# Varying a nanobody against a PemK/MazF family toxin

The nanobody covers a patch of strands and an adjoining helix, where aromatic and aliphatic side chains lie beside a glutamate and a lysine. This surface belongs to the target, a PemK/MazF family toxin from a type II toxin-antitoxin system.

Target sequence: MKGDIVFVRFPYTDMTNAKPRPALVLHEEKDEVVLAYISSRVPIVPTKTDVLVLRSDSFFEATGLKRDSVIKLSVLATLKKWFIEGLFGEADGTLRHEINTKLALCYRL

Starting nanobody: QLQLVESGGGLVQAGGSMRLSCAASRNVSRDNVGWHRQAPGKQRELVAKIVLDLTFYADSVKGRFTISRDNTKNTVYLQMNSLKVEDTAVYYCAAGIGPRGNTYWGQGTQVTVSS

This is the structural model for those sequences.
């Protein structure tokens, strides 16, 4: 599961409009996962916690994403595994390297 | 693009066992695959689901039903033990969650539990 890009139904959204959304698995516990949000709203000026995943990137295909996207490493959630709806794909070694670099920057004390 | 065919339903006495099969037209190891049931006059309800290596069950079937998958055969199974008259329903296999939330359904297989 770590490094997988999954579909997740977030329970804190409007239940009538709760669509599954892509998320990156950062950490796995017995019954829970720590996820980073993925958005298709790609910013013009990314922050230091944004990881771009563009259709032009060599690592894009492995992710299984269908649109230019951004992984938002500042926006984390811990959810029950029940809310996982399926697998998009995974972050490959190149993408994992960028993610790990930015995670270290984001959370260094 | 995804076809699902259920089989294995029929008539069974209460306390008996039955195994349903859902044959998929492609590999579904990455998909949320579930069994749902609909009794006459009732809403369709989730019975069991499997996603990756995770399994989940409705409370009414826990300990009696087991969902499993054979990826070499593109088949998902529902083993039903200690069947009750209340388990009588049409059982549907459902799979496939994409970015747009598409769900593919089988045609259903009837399970009838007689007292």

All structures and binding effects here are computed rather than measured. Numbering runs sequentially along each chain, without an antibody scheme. Each round mutates the baseline, the best design so far, in its binding loops, CDR1 to CDR3.

## Round 1: F to I at position 56, P to G at position 99

The binder's F56, in CDR2, rests against target K81 and W82, while its P99, in CDR3, meets target F7 and F88. The double mutant is predicted to bind more weakly. It has no reliable pose, and neither mutation can be blamed individually.

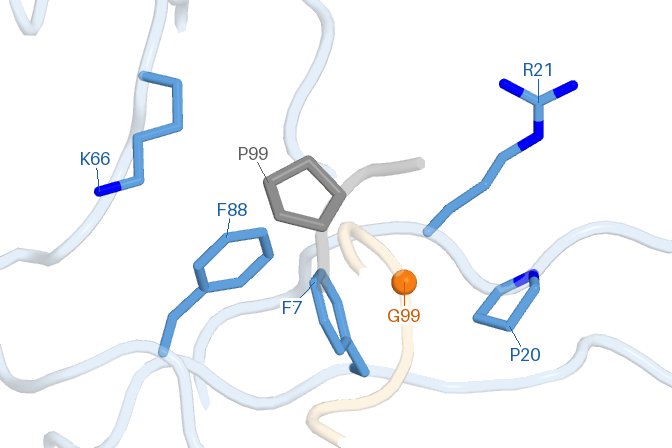
P to G at position 99, overlaid on the baseline pose near target F7, K66 and F88 (old side chain gray, new orange, target blue). Throughout, dashed lines are the polar contacts of just the one model drawn; the text goes by what most predictions agree on, which may be fewer bonds.

## Round 2: K to L at position 49

The binder's K49 lies against target W82, hydrogen-bonds to its backbone and forms a salt bridge with target E85. Leucine weakens predicted binding. No dependable pose emerges, but leucine can make neither polar interaction, which probably matters.

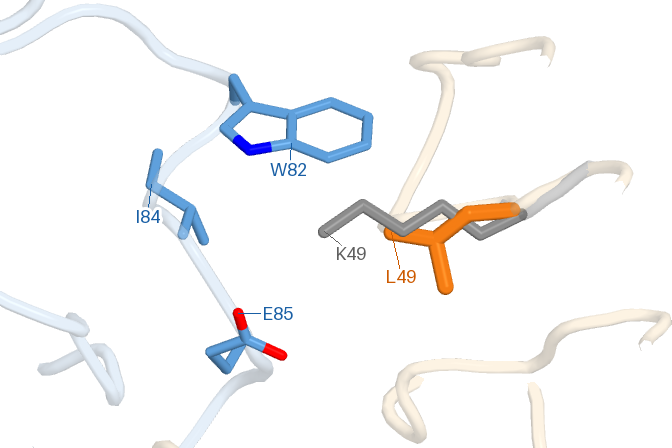
K to L at position 49, overlaid on the baseline pose near target W82, I84 and E85.

## Round 3: N to T at position 32

In CDR1, N32 touches and hydrogen-bonds to target E85. Predicted binding is about the same with threonine, so the baseline stays.

The pose shifts, and T32 only grazes target G86 and L87. Binder R30 trades its backbone bond with target L87 for a salt bridge with target D4, and binder K49 moves its hydrogen bond from the target's W82 backbone to that of E85. Binder V51 gains target G86, while binder L46 loses target W82. These changes may cancel out.

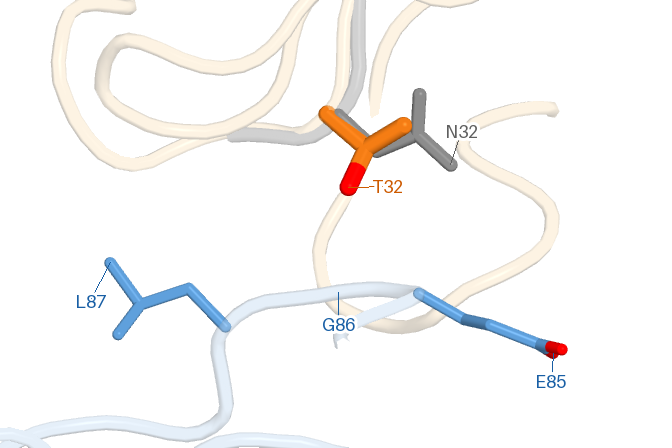
N to T at position 32 near target E85, G86 and L87, with the old binder overlaid on the new pose.

## Round 4: N to L at position 32, L to S at position 54

Binder N32 bonds to target E85, and binder L54 leans on target K81. Together, the mutations give weaker predicted binding and an uncertain pose. Losing either a hydrogen bond or nonpolar contact could be responsible.

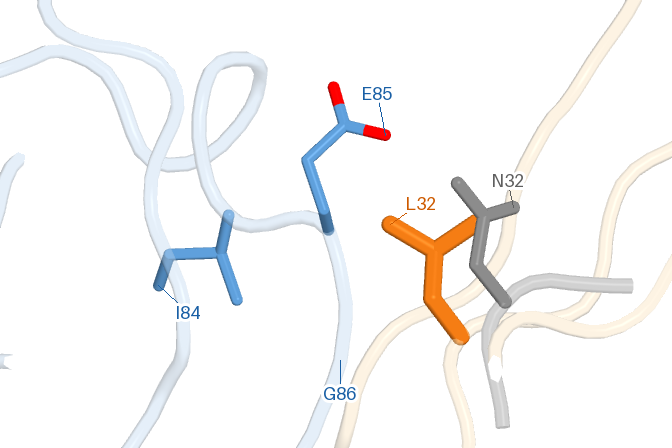
N to L at position 32, with target I84, E85 and G86.

## Round 5: F to Y at position 56, G to I at position 98

Binder F56 covers target K81 and W82, whereas binder G98 just brushes target F7. This variant is predicted to bind more weakly. With no trustworthy pose, contacts cannot explain why.

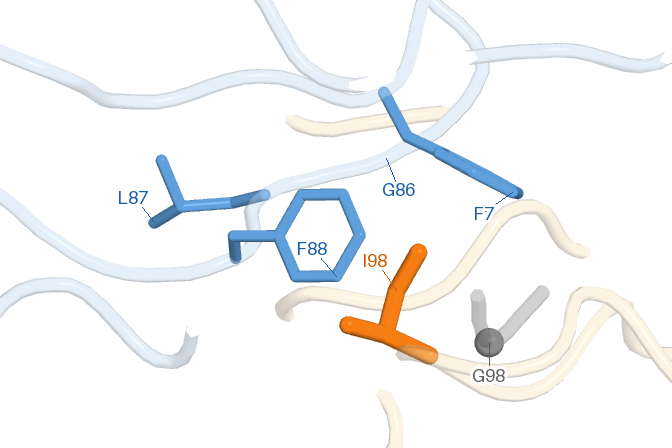
G to I at position 98, with target F7, G86, L87 and F88.

## Round 6: N to Y at position 32

Tyrosine replaces the small binder amide that bonds to target E85. Modelled binding weakens, and the pose is unresolved. A rigid ring may fit poorly beside this glutamate.

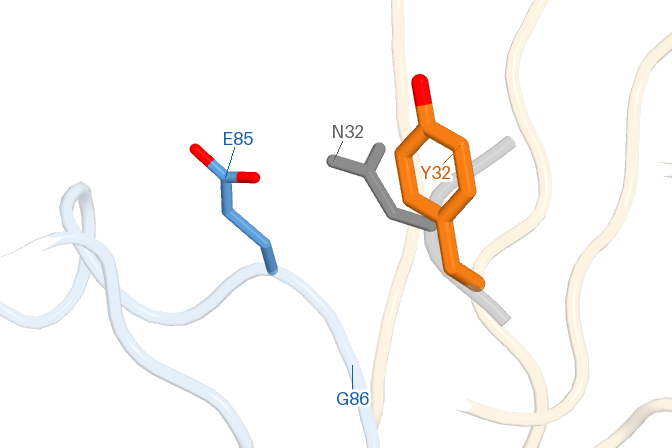
N to Y at position 32, with target E85 and G86.

## Round 7: G to V at position 98

Binder G98, lacking a side chain, scarcely reaches target F7. With valine, the nanobody is predicted to bind far more tightly and becomes the baseline.

V98 nestles against target F7, G86 and F88, although binder P99 loses its contact with target F7. Valine probably fills a nonpolar gap. The similar isoleucine in round 5 may have been too large, or undermined by its companion mutation.

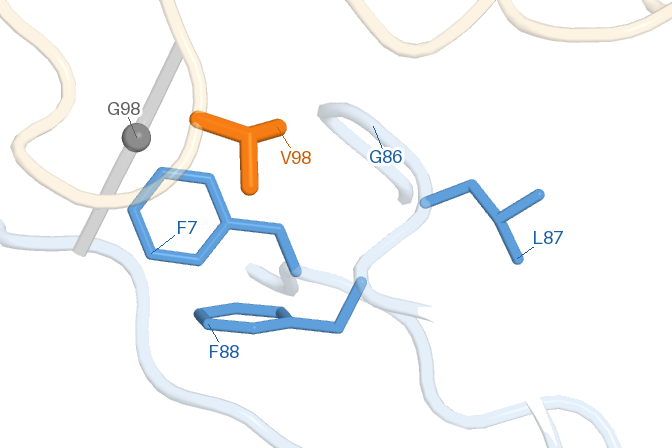
G to V at position 98, with target F7, G86, L87 and F88.

## Round 8: F to T at position 56

The binder's F56 ring lies on target K81 and W82. Threonine is predicted to make binding far weaker. There is no reliable pose, but a small polar side chain presumably cannot cover the helix as the ring does.

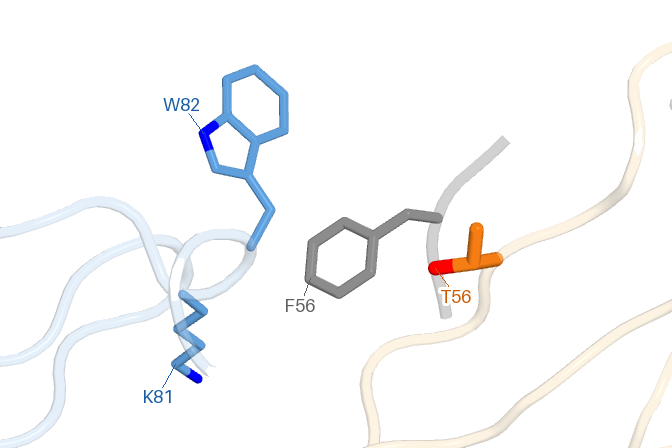
F to T at position 56, with target K81 and W82.

## Round 9: R to N at position 100

Binder R100 makes only glancing contact with target F7. The mutant is predicted to bind more tightly, so N100 joins V98 in the baseline. Asparagine touches that residue just as lightly, leaving the gain unexplained by contacts.

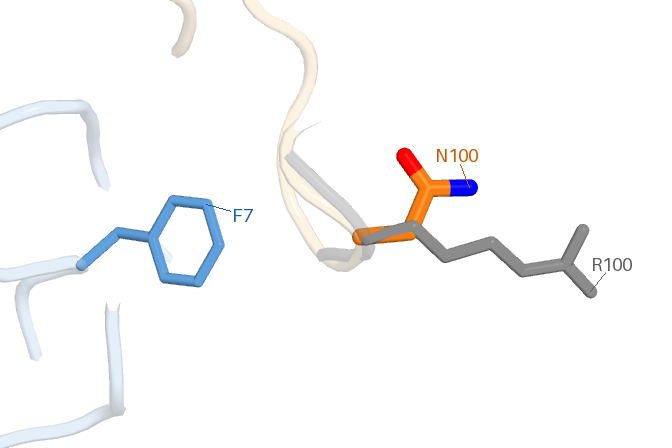
R to N at position 100, with target F7.

## Round 10: V to G at position 98

In this baseline, binder V98 contacts target F7, G86, L87 and F88. Restoring glycine makes predicted binding far weaker. G98 holds no stable contact, and binder P99 loses target K66, supporting the idea that valine anchors this loop.

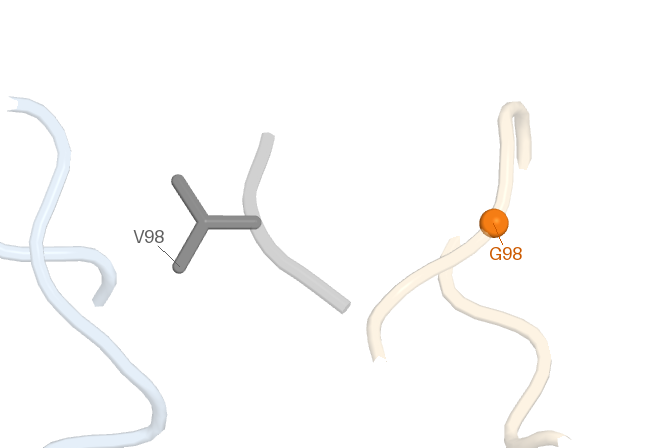
V to G at position 98, with the old binder overlaid on the new pose and no target residue near enough to draw.

## Round 11: N to T at position 32

Binder N32 now has a backbone-to-backbone hydrogen bond with target E85 alongside its earlier contacts. This time the threonine variant is predicted to bind far more weakly, with no settled pose. Perhaps the current CDR3 no longer accommodates the shift seen in round 3: a mutation's effect can depend on its background.

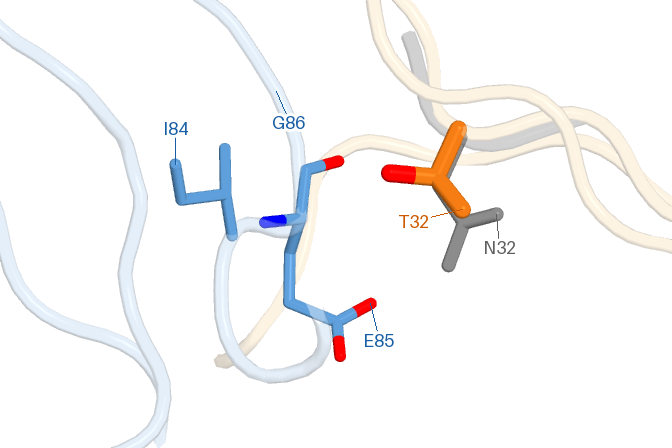
N to T at position 32, overlaid on the baseline pose near target I84, E85 and G86.

## Round 12: N to E at position 32, L to F at position 54

Binder N32 holds target E85, while binder L54 touches target M1 and K81. Predicted binding falls sharply, and the pose is uncertain. Repulsion between the two glutamates is plausible, though phenylalanine may contribute.

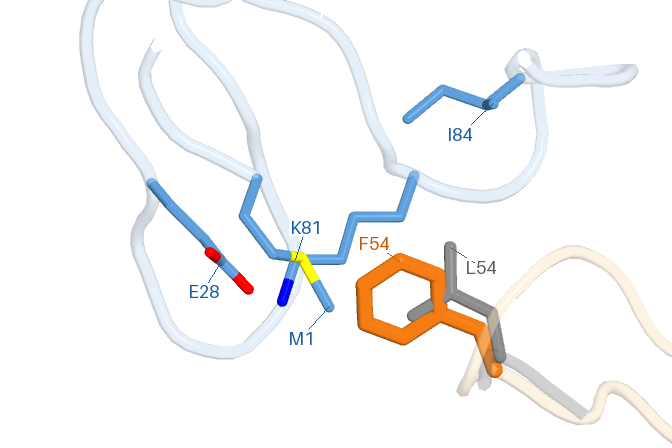
L to F at position 54, with target M1, E28, K81 and I84.

## Round 13: N to S at position 100

Binder N100 skims target F7. Serine leaves predicted binding essentially unchanged, and the baseline keeps asparagine. The contact remains faint, so round 9's gain may reflect removing arginine's bulk or charge.

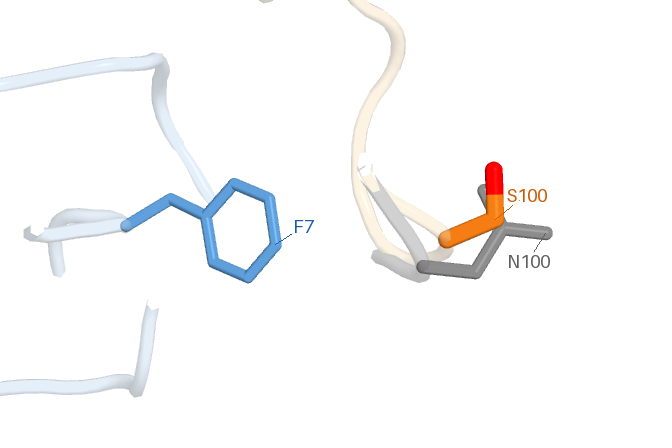
N to S at position 100, with target F7.

## Round 14: G to E at position 101

Binder G101 hardly contacts target F7. The glutamate variant is predicted to bind far more weakly. No credible pose results; the loop may need glycine's small size or backbone freedom.

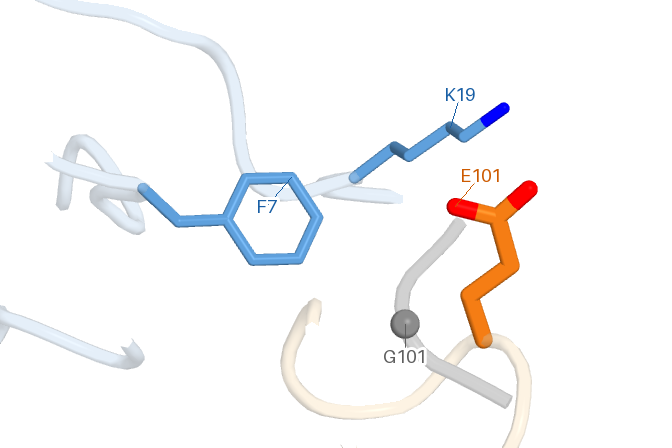
G to E at position 101, overlaid on the baseline pose near target F7 and K19.

## Round 15: F to H at position 56

Binder F56 spans target K81 and W82. With histidine, the nanobody is predicted to bind more weakly. H56 retains only target W82, although binder L54 gains target I84. The smaller, more polar ring seems only a partial substitute.

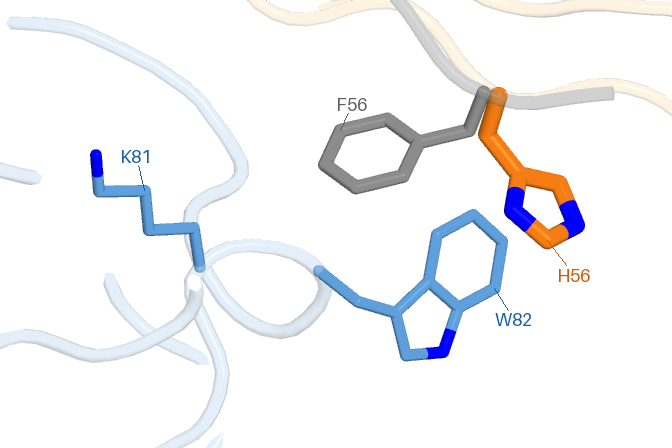
F to H at position 56, with target K81 and W82.

## Round 16: N to T at position 32, L to F at position 54

Binder N32 bonds to target E85, and binder L54 sits against target M1 and K81. Computed binding is far weaker, with no dependable pose. Threonine alone was very costly in round 11, so this says little about phenylalanine.

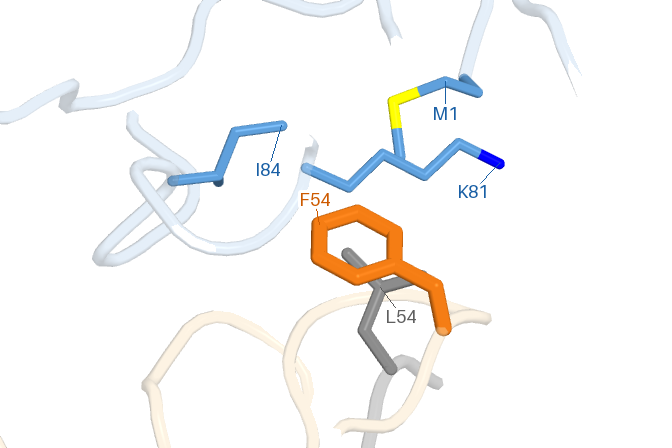
L to F at position 54, with target M1, K81 and I84.

## Round 17: N to R at position 32, G to L at position 96

Both binder residues adjoin target E85: N32 hydrogen-bonds to it, and G96 grazes it. The double mutant is predicted to bind more tightly and becomes the baseline.

R32 keeps the backbone bond and packing with target E85 and forms a salt bridge to it, despite approaching the positive target R9. Binder L96 settles against target F7, and binder K49 regains the salt bridge to target E85 that it had at the start. Charge pairing and nonpolar contact may both help, but neither mutation is tested alone.

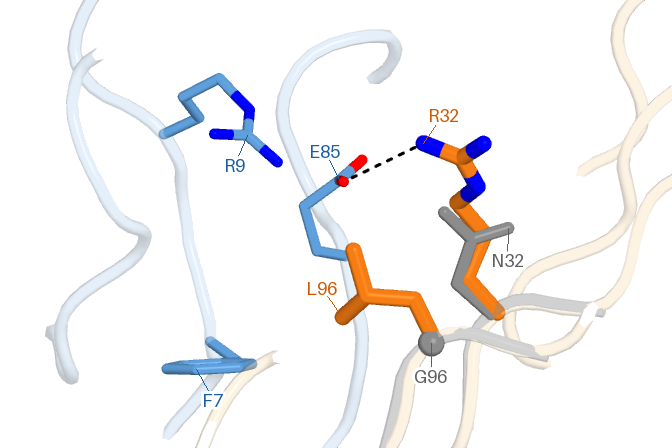
N to R at position 32 and G to L at position 96, with target F7, R9 and E85.

## The resulting design

The best design carries R32, L96, V98 and N100. It is predicted to bind far more tightly than the start, with a confidently modelled interface.

Final nanobody: QLQLVESGGGLVQAGGSMRLSCAASRNVSRDRVGWHRQAPGKQRELVAKIVLDLTFYADSVKGRFTISRDNTKNTVYLQMNSLKVEDTAVYYCAALIVPNGNTYWGQGTQVTVSS

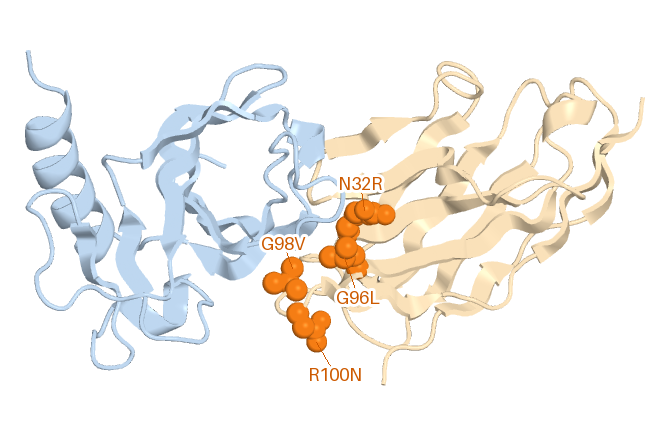
The final complex, with the target pale blue, the binder pale orange and side chains that differ from the start as orange spheres.

## What this target wants

The predictions favor nonpolar cover over target F7 and F88. Valine at binder position 98 has the clearest support, with L96 and P99 alongside. Against target K81 and W82, they favor phenylalanine at position 56 over histidine or threonine.

Around target E85, they favor long, positive side chains: lysine at binder position 49 and, at least together with L96, arginine at 32. Binder R30, L46, V51, L52 and L54 complete the modelled interface, though none is mutated alone.

The predictions also favor a small polar residue at binder position 100. They argue against glycine at 98, glutamate at 101, leucine at 49, and tyrosine or, in the improved background, threonine at 32.